A nanobody against a PAS fold-3 domain protein, change by change

Our target is a PAS fold-3 domain-containing protein from Candidatus Chloroploca, and the stretch we work with may be just one domain of it. PAS domains are widespread in nature, often as sensory modules. Here is the target sequence: MHFVMTQHLPTTPDTDSRSQLRATINLSGSIVSLDGAWHQQLGWPAEGLLDTIFVTHVYPDDLEHVISAIHLAVSNEQPVRFRCRYSHYNNSYLPINWQAHFKLDTLYIELIGLLAR

The site combines three kinds of surface. Helical residues Val55, Ile67, Ile70, His71, Leu72, Val74 and Ser75 supply much of it. Strand residues Asn26, Gly29, Phe102, Leu107 and Ile109 add more, and loops contribute Leu27, Ser28, Ile53, Asn76, Glu77 and Leu104. So it is largely greasy, with exposed backbone and a few polar groups, and one acidic residue, Glu77, at its edge.

The binder is a nanobody, a single antibody domain that makes most of its contacts through three loops, CDR1 to CDR3. We count its residues straight along the chain, not by an antibody numbering scheme. The starting sequence is: QVQLVESGGGLVQAGGSLRLSCAASRRTSVILAMAWFRQAPGKEREFVAKIGTIADTTTYGDSVKGRFTISRDKGKNTVYLQMDSLKPEDTAVYYCAAIAVDTATRSLLMPIYWGQGTQVTVSS

In the starting model, CDR1 places Leu32 against the target's His71 and Val74. In CDR2, Lys50 reaches the backbone of Val74 and Ser75, Thr53 and Ile54 use their own backbones to hydrogen-bond Ser75, and Thr59 rests on Glu77 and Leu104. CDR3 brings the largest greasy group: Ile99, Val101, Leu108, Leu109, Met110 and Ile112. Met110 also pairs backbone to backbone with the target's Leu27.

The structures and all the effects on binding described here are computed predictions, presumably reasonable guesses from a structure prediction model, not measured results. Each candidate is built from the best design so far, which we call the incumbent.

The first candidate carries Met110Ser, in CDR3. The modelled interaction gets much weaker, and the incumbent stays. Met110 lies against the target's Leu27, His71 and Val74 and pairs with the backbone of Leu27; Ser110 keeps only a slight contact with Leu27. Serine is small and polar, so the likely cost is the greasy surface that methionine had covered.

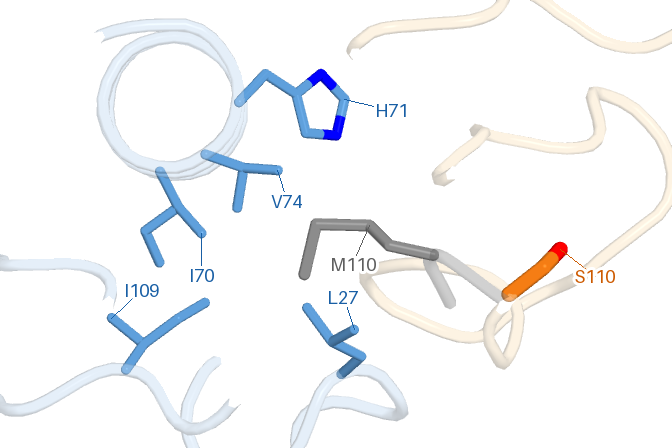
Close-up of Met110Ser, with the old side chain in gray, the new one in orange and the target's Leu27, Ile70, His71, Val74 and Ile109 in blue. The close-ups each come from a single predicted structure, whose polar contacts are dashed; a bond that most other predictions lack is treated as absent in the text.

Next comes Gly52Ser, in CDR2. It is disfavored by the calculation, plainly though not drastically, and we keep the incumbent. Gly52 has only a light contact with the target's Ser75. Ser52 gains a hydrogen bond to that residue, but the neighbors pay: Thr53 and Ile54 both lose their backbone hydrogen bonds to Ser75, and Ile54 no longer rests on Leu72. Perhaps even a small added side chain disturbs this stretch of loop.

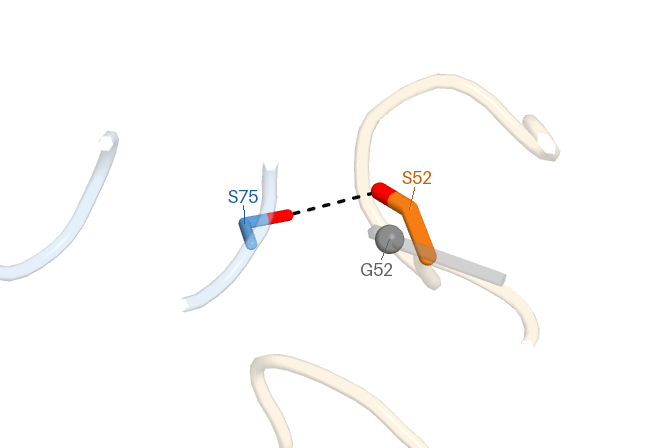
Close-up of Gly52Ser beside the target's Ser75.

The third candidate is Leu108Asn, back in CDR3. Predicted affinity rises, and this change is carried forward, so the incumbent now has Asn108. Leu108 had packed against the target's Gly29, Val55, Ile67 and Ile70. Asn108 gives up much of that, keeps Val55, adds Ile53, and uses its side chain to hydrogen-bond the backbone of Ser28. An uncharged polar group that finds a partner may repay some lost greasy contact.

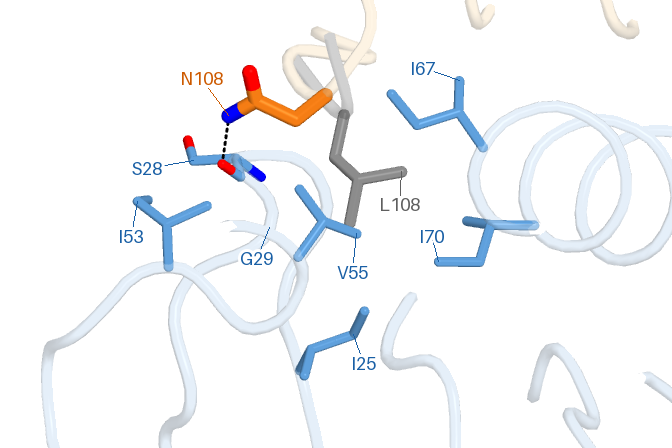
Close-up of Leu108Asn, with the target's Ile25, Ser28, Gly29, Ile53, Val55, Ile67 and Ile70.

From this new incumbent we try Asn108Glu. The modelled interface deteriorates badly, and Asn108 stays. Glu108 lies against the target's Val55 and Ile67 but loses the hydrogen bond to Ser28's backbone. The binder's Lys50 does gain a bond to the backbone of Asn76, evidently too little to compensate. A negative charge set against greasy residues, with no positive partner in the listed contacts, is a plausible reason.

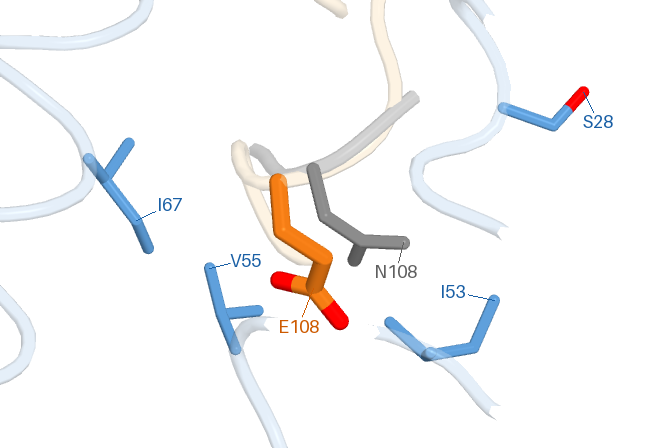
Close-up of Asn108Glu, with the target's Ser28, Ile53, Val55 and Ile67.

Now Met110Ser returns, this time alongside Asn108. Again predicted affinity falls a long way, and the incumbent keeps Met110. The backbone pairing with the target's Leu27 survives here, and Ser110 even adds a side-chain hydrogen bond to the same backbone. What disappears is the packing on Leu27, Ile70 and His71, together with Asn108's bond to Ser28. The binder's Trp114 picks up the target's Leu107, but the loss of methionine's bulk again looks like the simplest explanation.

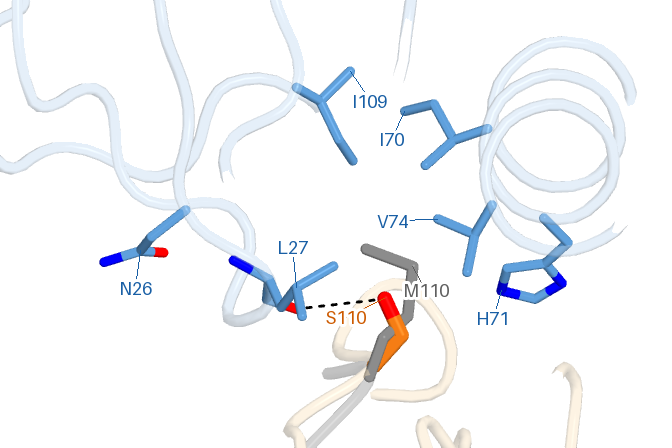
Close-up of Met110Ser in the Asn108 background, with the target's Asn26, Leu27, Ile70, His71, Val74 and Ile109.

The following candidate pairs Leu32Ile in CDR1 with Ile54Arg in CDR2. Together they are expected to reduce affinity, by a plain margin, so neither is kept. Ile32 holds every contact listed for Leu32: the target's His71 and Val74, and the backbone bond to Ser75. Arg54, by contrast, only grazes Leu72 and Ser75, where Ile54 had packed and hydrogen-bonded through its backbone, and Thr53 loses its backbone bond too. The visible damage sits around position 54, where a long charged side chain replaces a greasy one, but the pair doesn't let us assign the result.

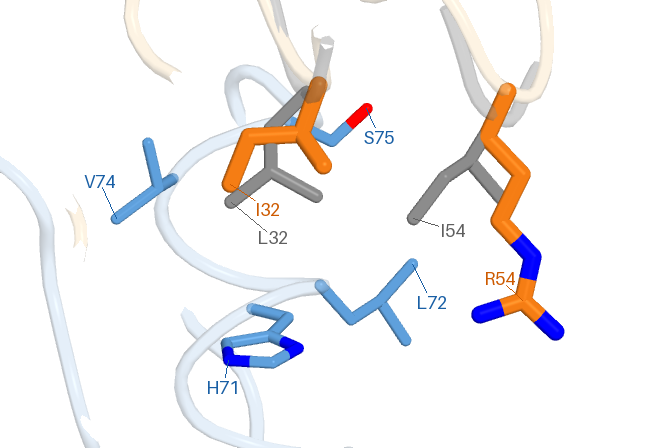
Close-up of Leu32Ile and Ile54Arg, with the target's His71, Leu72, Val74 and Ser75.

Two CDR3 changes come next, Ile99Leu and Ser107Glu. The calculation strongly disfavors the pair, and the incumbent stands. The whole binder shifts on the target. Ile99 had touched the target's Leu27, Val74 and Phe102; Leu99 has no steady contact. Ser107 had hydrogen-bonded His71 through its backbone, while Glu107 merely brushes Thr56. The binder's Leu32 and Lys50 lose contacts as well. Glutamate brings a new charge and leucine a different greasy shape, and we can't tell which one moves the binder.

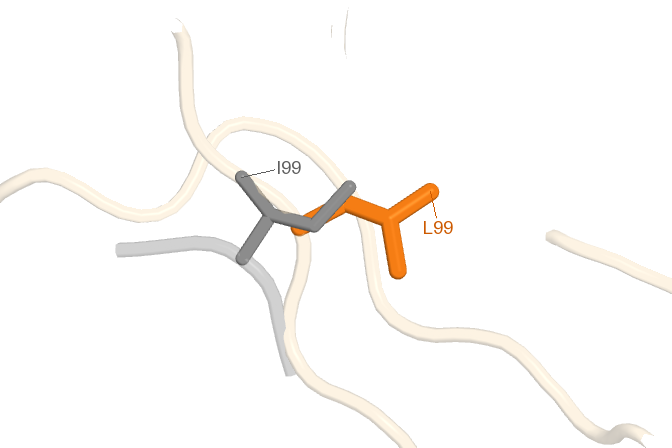
Close-up of Ile99Leu, with the old binder laid onto the new pose and no target residue close enough to be drawn.

In CDR2 we now try Gly52Tyr with Thr53Gln. The modelled interaction becomes far weaker, and both changes are dropped. Before, Gly52 lightly touches the target's Ser75 and Thr53 bonds to it through its backbone. Afterwards the model can't place the binder with confidence, so there are no new contacts to read. Both side chains are larger than the ones they replace, and crowding is a reasonable suspicion.

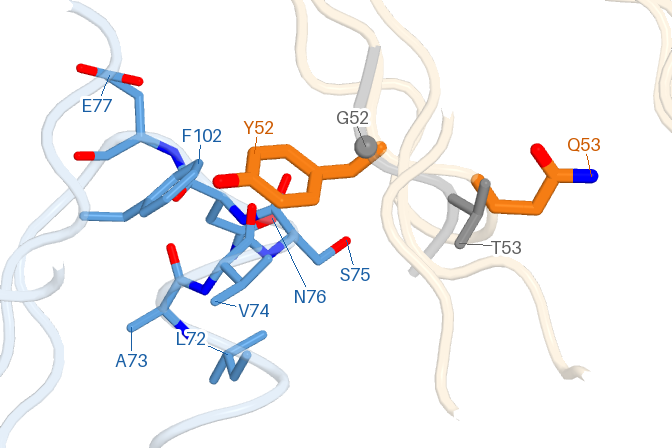
Close-up of Gly52Tyr and Thr53Gln, laid onto the earlier design's pose, with the target's Leu72, Ala73, Val74, Ser75, Asn76, Glu77 and Phe102.

Leu32His and Leu109Phe form the next candidate. Its predicted affinity drops sharply, leaving the incumbent in place. Leu32 covers the target's His71 and Val74 and bonds to Ser75 through its backbone; Leu109 packs on Ser28. With both changed, no dependable arrangement emerges. Histidine is more polar than leucine and phenylalanine is bulkier, but the two effects can't be separated.

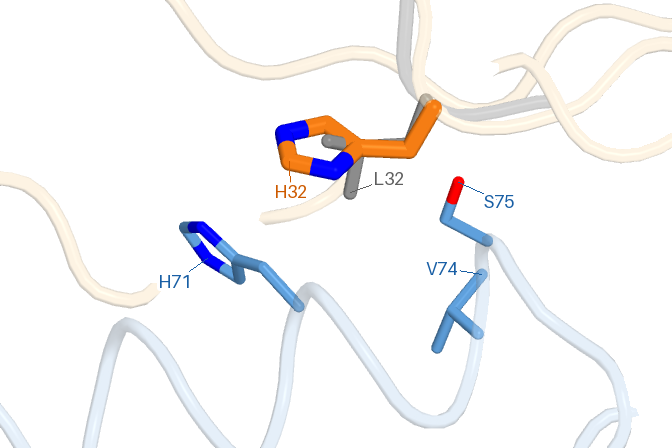
Close-up of Leu32His, with the target's His71, Val74 and Ser75.

Thr53Ile is tested alone. The modelled interface deteriorates severely, and Thr53 remains. Thr53's listed contact is a hydrogen bond from its own backbone to the target's Ser75, which an isoleucine could in principle also make. Yet the model finds no trustworthy placement. The contacts don't explain why; the larger, wholly greasy side chain may simply not suit this spot.

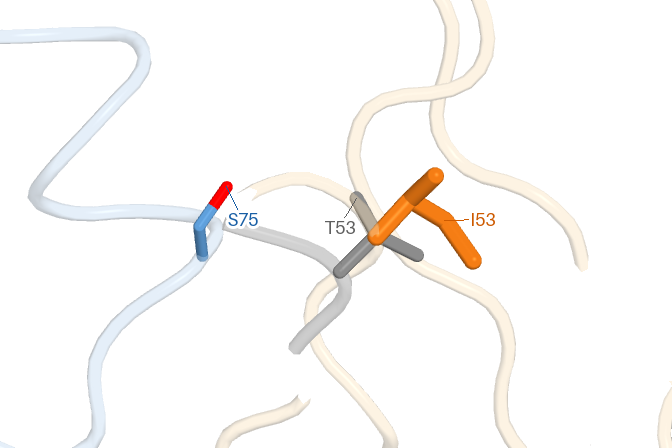
Close-up of Thr53Ile beside the target's Ser75.

Leu32Ile comes back, now with Gly52Asp. This pair is expected to reduce affinity greatly, and the incumbent is unchanged. Leu32's contacts with the target's His71, Val74 and Ser75 can no longer be relied on, nor can Gly52's light touch on Ser75. Aspartate adds both size and negative charge where there was no side chain, which may hurt, though Ile32 could share the blame.

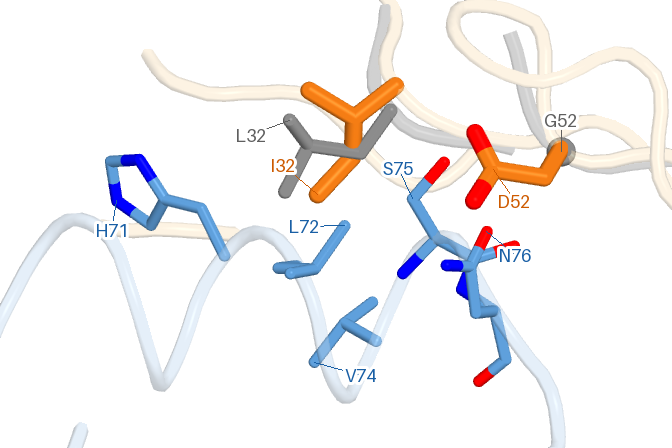
Close-up of Leu32Ile and Gly52Asp, laid onto the earlier design's pose, with the target's His71, Leu72, Val74, Ser75 and Asn76.

Then a single CDR2 change, Thr57Arg. Predicted affinity falls steeply, so Thr57 stays. In the incumbent, Thr57 hydrogen-bonds the target's Asn76. With Arg57 the predicted placement is no longer secure. Arginine is much longer and carries a charge, so it may not fit where a small polar residue does.

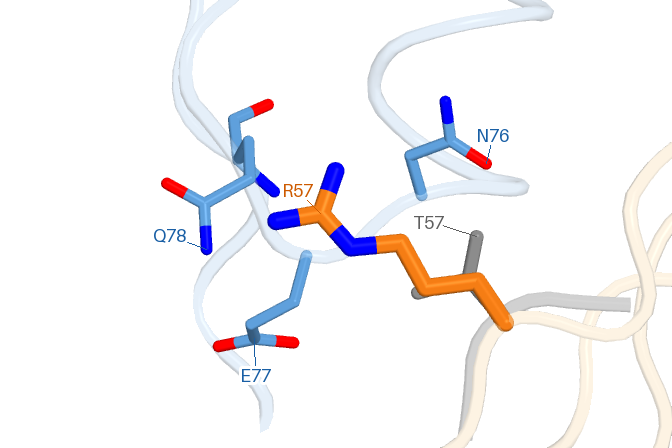
Close-up of Thr57Arg, laid onto the earlier design's pose, with the target's Asn76, Glu77 and Gln78.

Another pair follows: Leu32Ile with Thr53Asn. The calculation turns heavily against it, and neither change is kept. Leu32's grip on the target's His71 and Val74 and Thr53's backbone bond to Ser75 both drop out of the confident picture. These are modest substitutions in size, and the contacts give no clear reason for so large a fall.

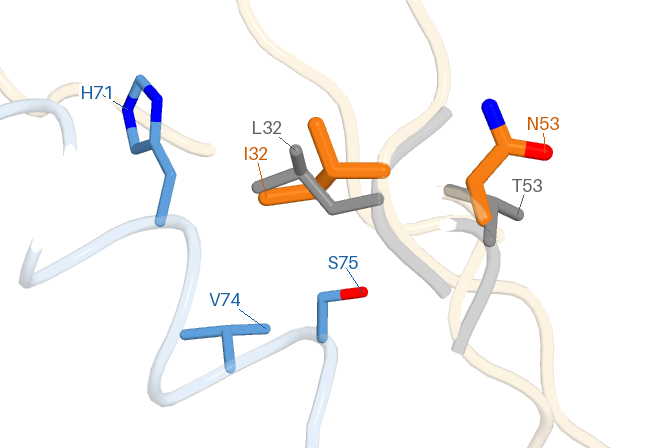
Close-up of Leu32Ile and Thr53Asn, with the target's His71, Val74 and Ser75.

Leu32Val lets us look at position 32 by itself. The modelled interaction is much weaker, and the incumbent keeps Leu32. Valine is still greasy, but it is shorter than the leucine that rests on the target's His71 and Val74, and the binder loses its confident placement. Greasiness alone, it seems, is not enough here; reach may matter too.

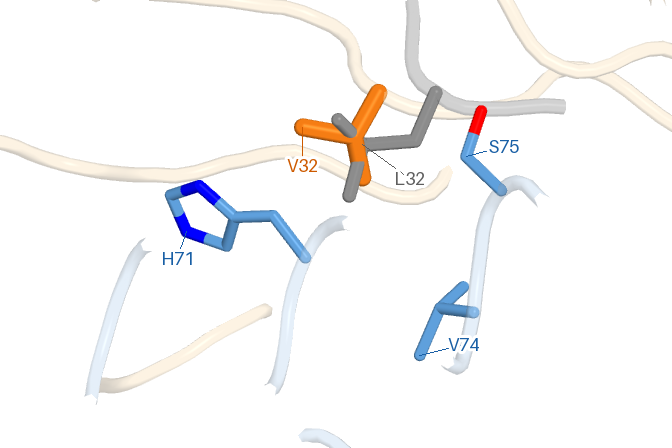
Close-up of Leu32Val, with the target's His71, Val74 and Ser75.

The next candidate puts histidines into CDR2 with Gly52His and Thr57His. Its modelled interface is far poorer, and we return to the incumbent. Gly52 had barely met the target's Ser75, and Thr57 had hydrogen-bonded Asn76. No reliable pose replaces those contacts. Both histidines are bulkier than the originals, which may be the trouble, but the pair hides their separate shares.

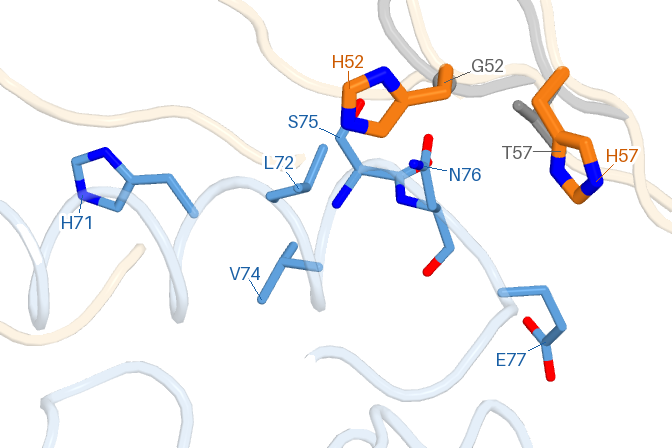
Close-up of Gly52His and Thr57His, laid onto the earlier design's pose, with the target's His71, Leu72, Val74, Ser75, Asn76 and Glu77.

Here Thr59His in CDR2 joins Met110Tyr in CDR3. Predicted affinity declines markedly, and both are set aside. Thr59 had rested on the target's Glu77 and Leu104; Met110 had covered Leu27, Ile70 and His71 and paired with Leu27's backbone. The model loses confidence in the binding position. Tyrosine is large, but rigid and aromatic where methionine is flexible, a possible mismatch that this pair can't prove.

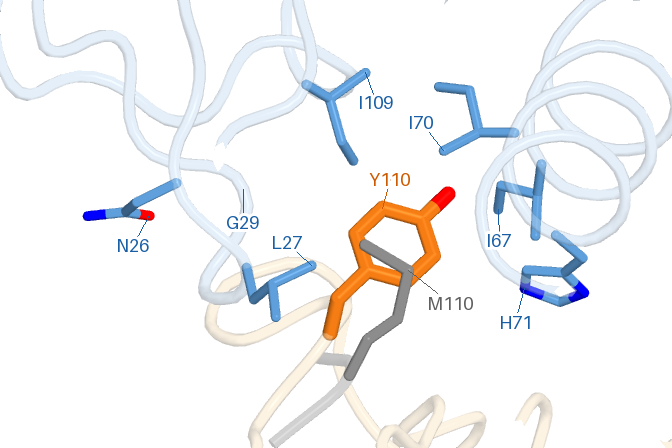
Close-up of Met110Tyr, with the target's Asn26, Leu27, Gly29, Ile67, Ile70, His71 and Ile109.

Positions 59 and 108 change together in the next candidate, as Thr59Lys and Asn108Ile. The modelled interface improves, and both changes are carried forward. Lys59 still packs on the target's Glu77 and Leu104, now with a positive charge near an acidic residue. Ile108 gives up Asn108's bond to Ser28's backbone and packs on Gly29, Val55 and Ile70. Opposite charges and a greasy match are both plausible helps, but we can't divide the gain between them.

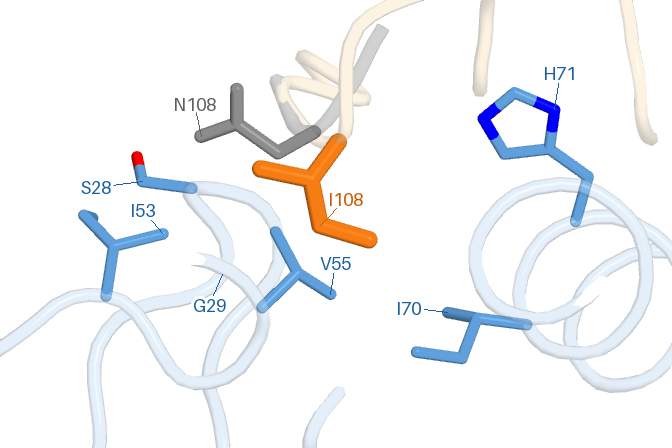
Close-up of Asn108Ile, with the target's Ser28, Gly29, Ile53, Val55, Ile70 and His71.

Against this incumbent we set Ser107Leu with Met110Arg. The pair is strongly disfavored, and the incumbent holds. Ser107's backbone bond to the target's His71 goes, and Leu107 only skims Val55. Arg110 keeps a faint touch on Leu27 in place of methionine's packing on Leu27, Ile70, His71 and Val74. The binder's Ile108 and Leu109 lose contacts too. Its Arg106 gains a salt bridge with the target's Glu64 and a backbone bond to His71, but these don't rescue the prediction. Putting a charge where methionine met greasy residues is a likely part of the problem.

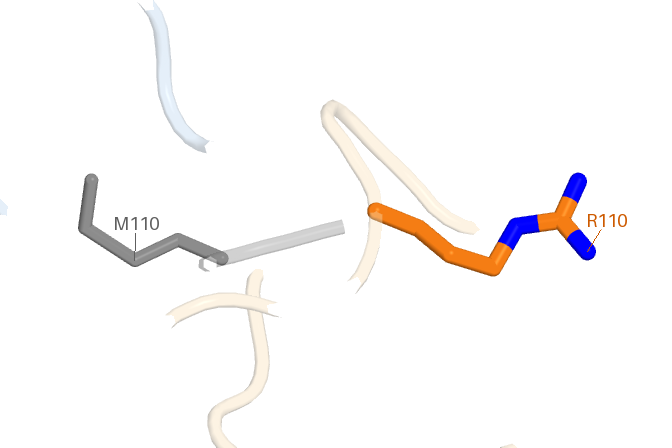
Close-up of Met110Arg, with the old binder laid onto the new pose and no target residue close enough to be drawn.

That leaves the design with Lys59 and Ile108 as the overall best, predicted to bind far better than the start. Its modelled interface is confident, and the binder's Lys50 now forms a salt bridge with the target's Glu77. The final sequence is: QVQLVESGGGLVQAGGSLRLSCAASRRTSVILAMAWFRQAPGKEREFVAKIGTIADTTKYGDSVKGRFTISRDKGKNTVYLQMDSLKPEDTAVYYCAAIAVDTATRSILMPIYWGQGTQVTVSS

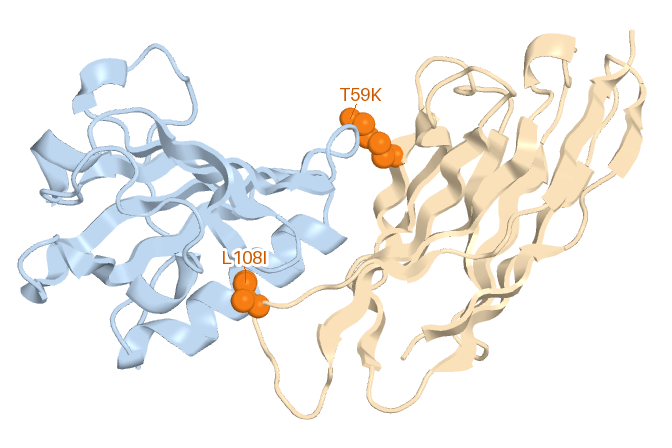
The whole final complex, with the target in pale blue, the binder in pale orange and the side chains that differ from the start as orange spheres.

So what does this target want from a binder, as far as the predictions go? Above all, they favor a long, flexible, greasy side chain at 110, over the target's Leu27, Ile70, His71 and Val74. Serine loses there twice on its own, and tyrosine and arginine lose in pairs. At 32 they favor leucine: valine alone does badly, and isoleucine and histidine appear only in losing pairs.

Position 108 is subtler. Asparagine is preferred to leucine, glutamate is strongly disfavored, and isoleucine does best, though it arrives with Lys59. An uncharged side chain that either fits the greasy patch or finds a backbone partner seems to suit it; a negative charge does not.

Around the target's Ser75 and Asn76, the predictions favor leaving CDR2 compact: glycine at 52, threonine at 53 and threonine at 57. Every replacement tried at these positions loses, though several were tested only in pairs. A greasy residue at 54 and isoleucine at 99 also look worth keeping, on weaker evidence, since each was changed only alongside another residue. Near the target's Glu77, lysine at 59 is compatible with the best result, and its positive charge makes sense there. What to avoid, then, is bulk in the tight part of CDR2, and charge or lost greasy cover at the center of CDR3.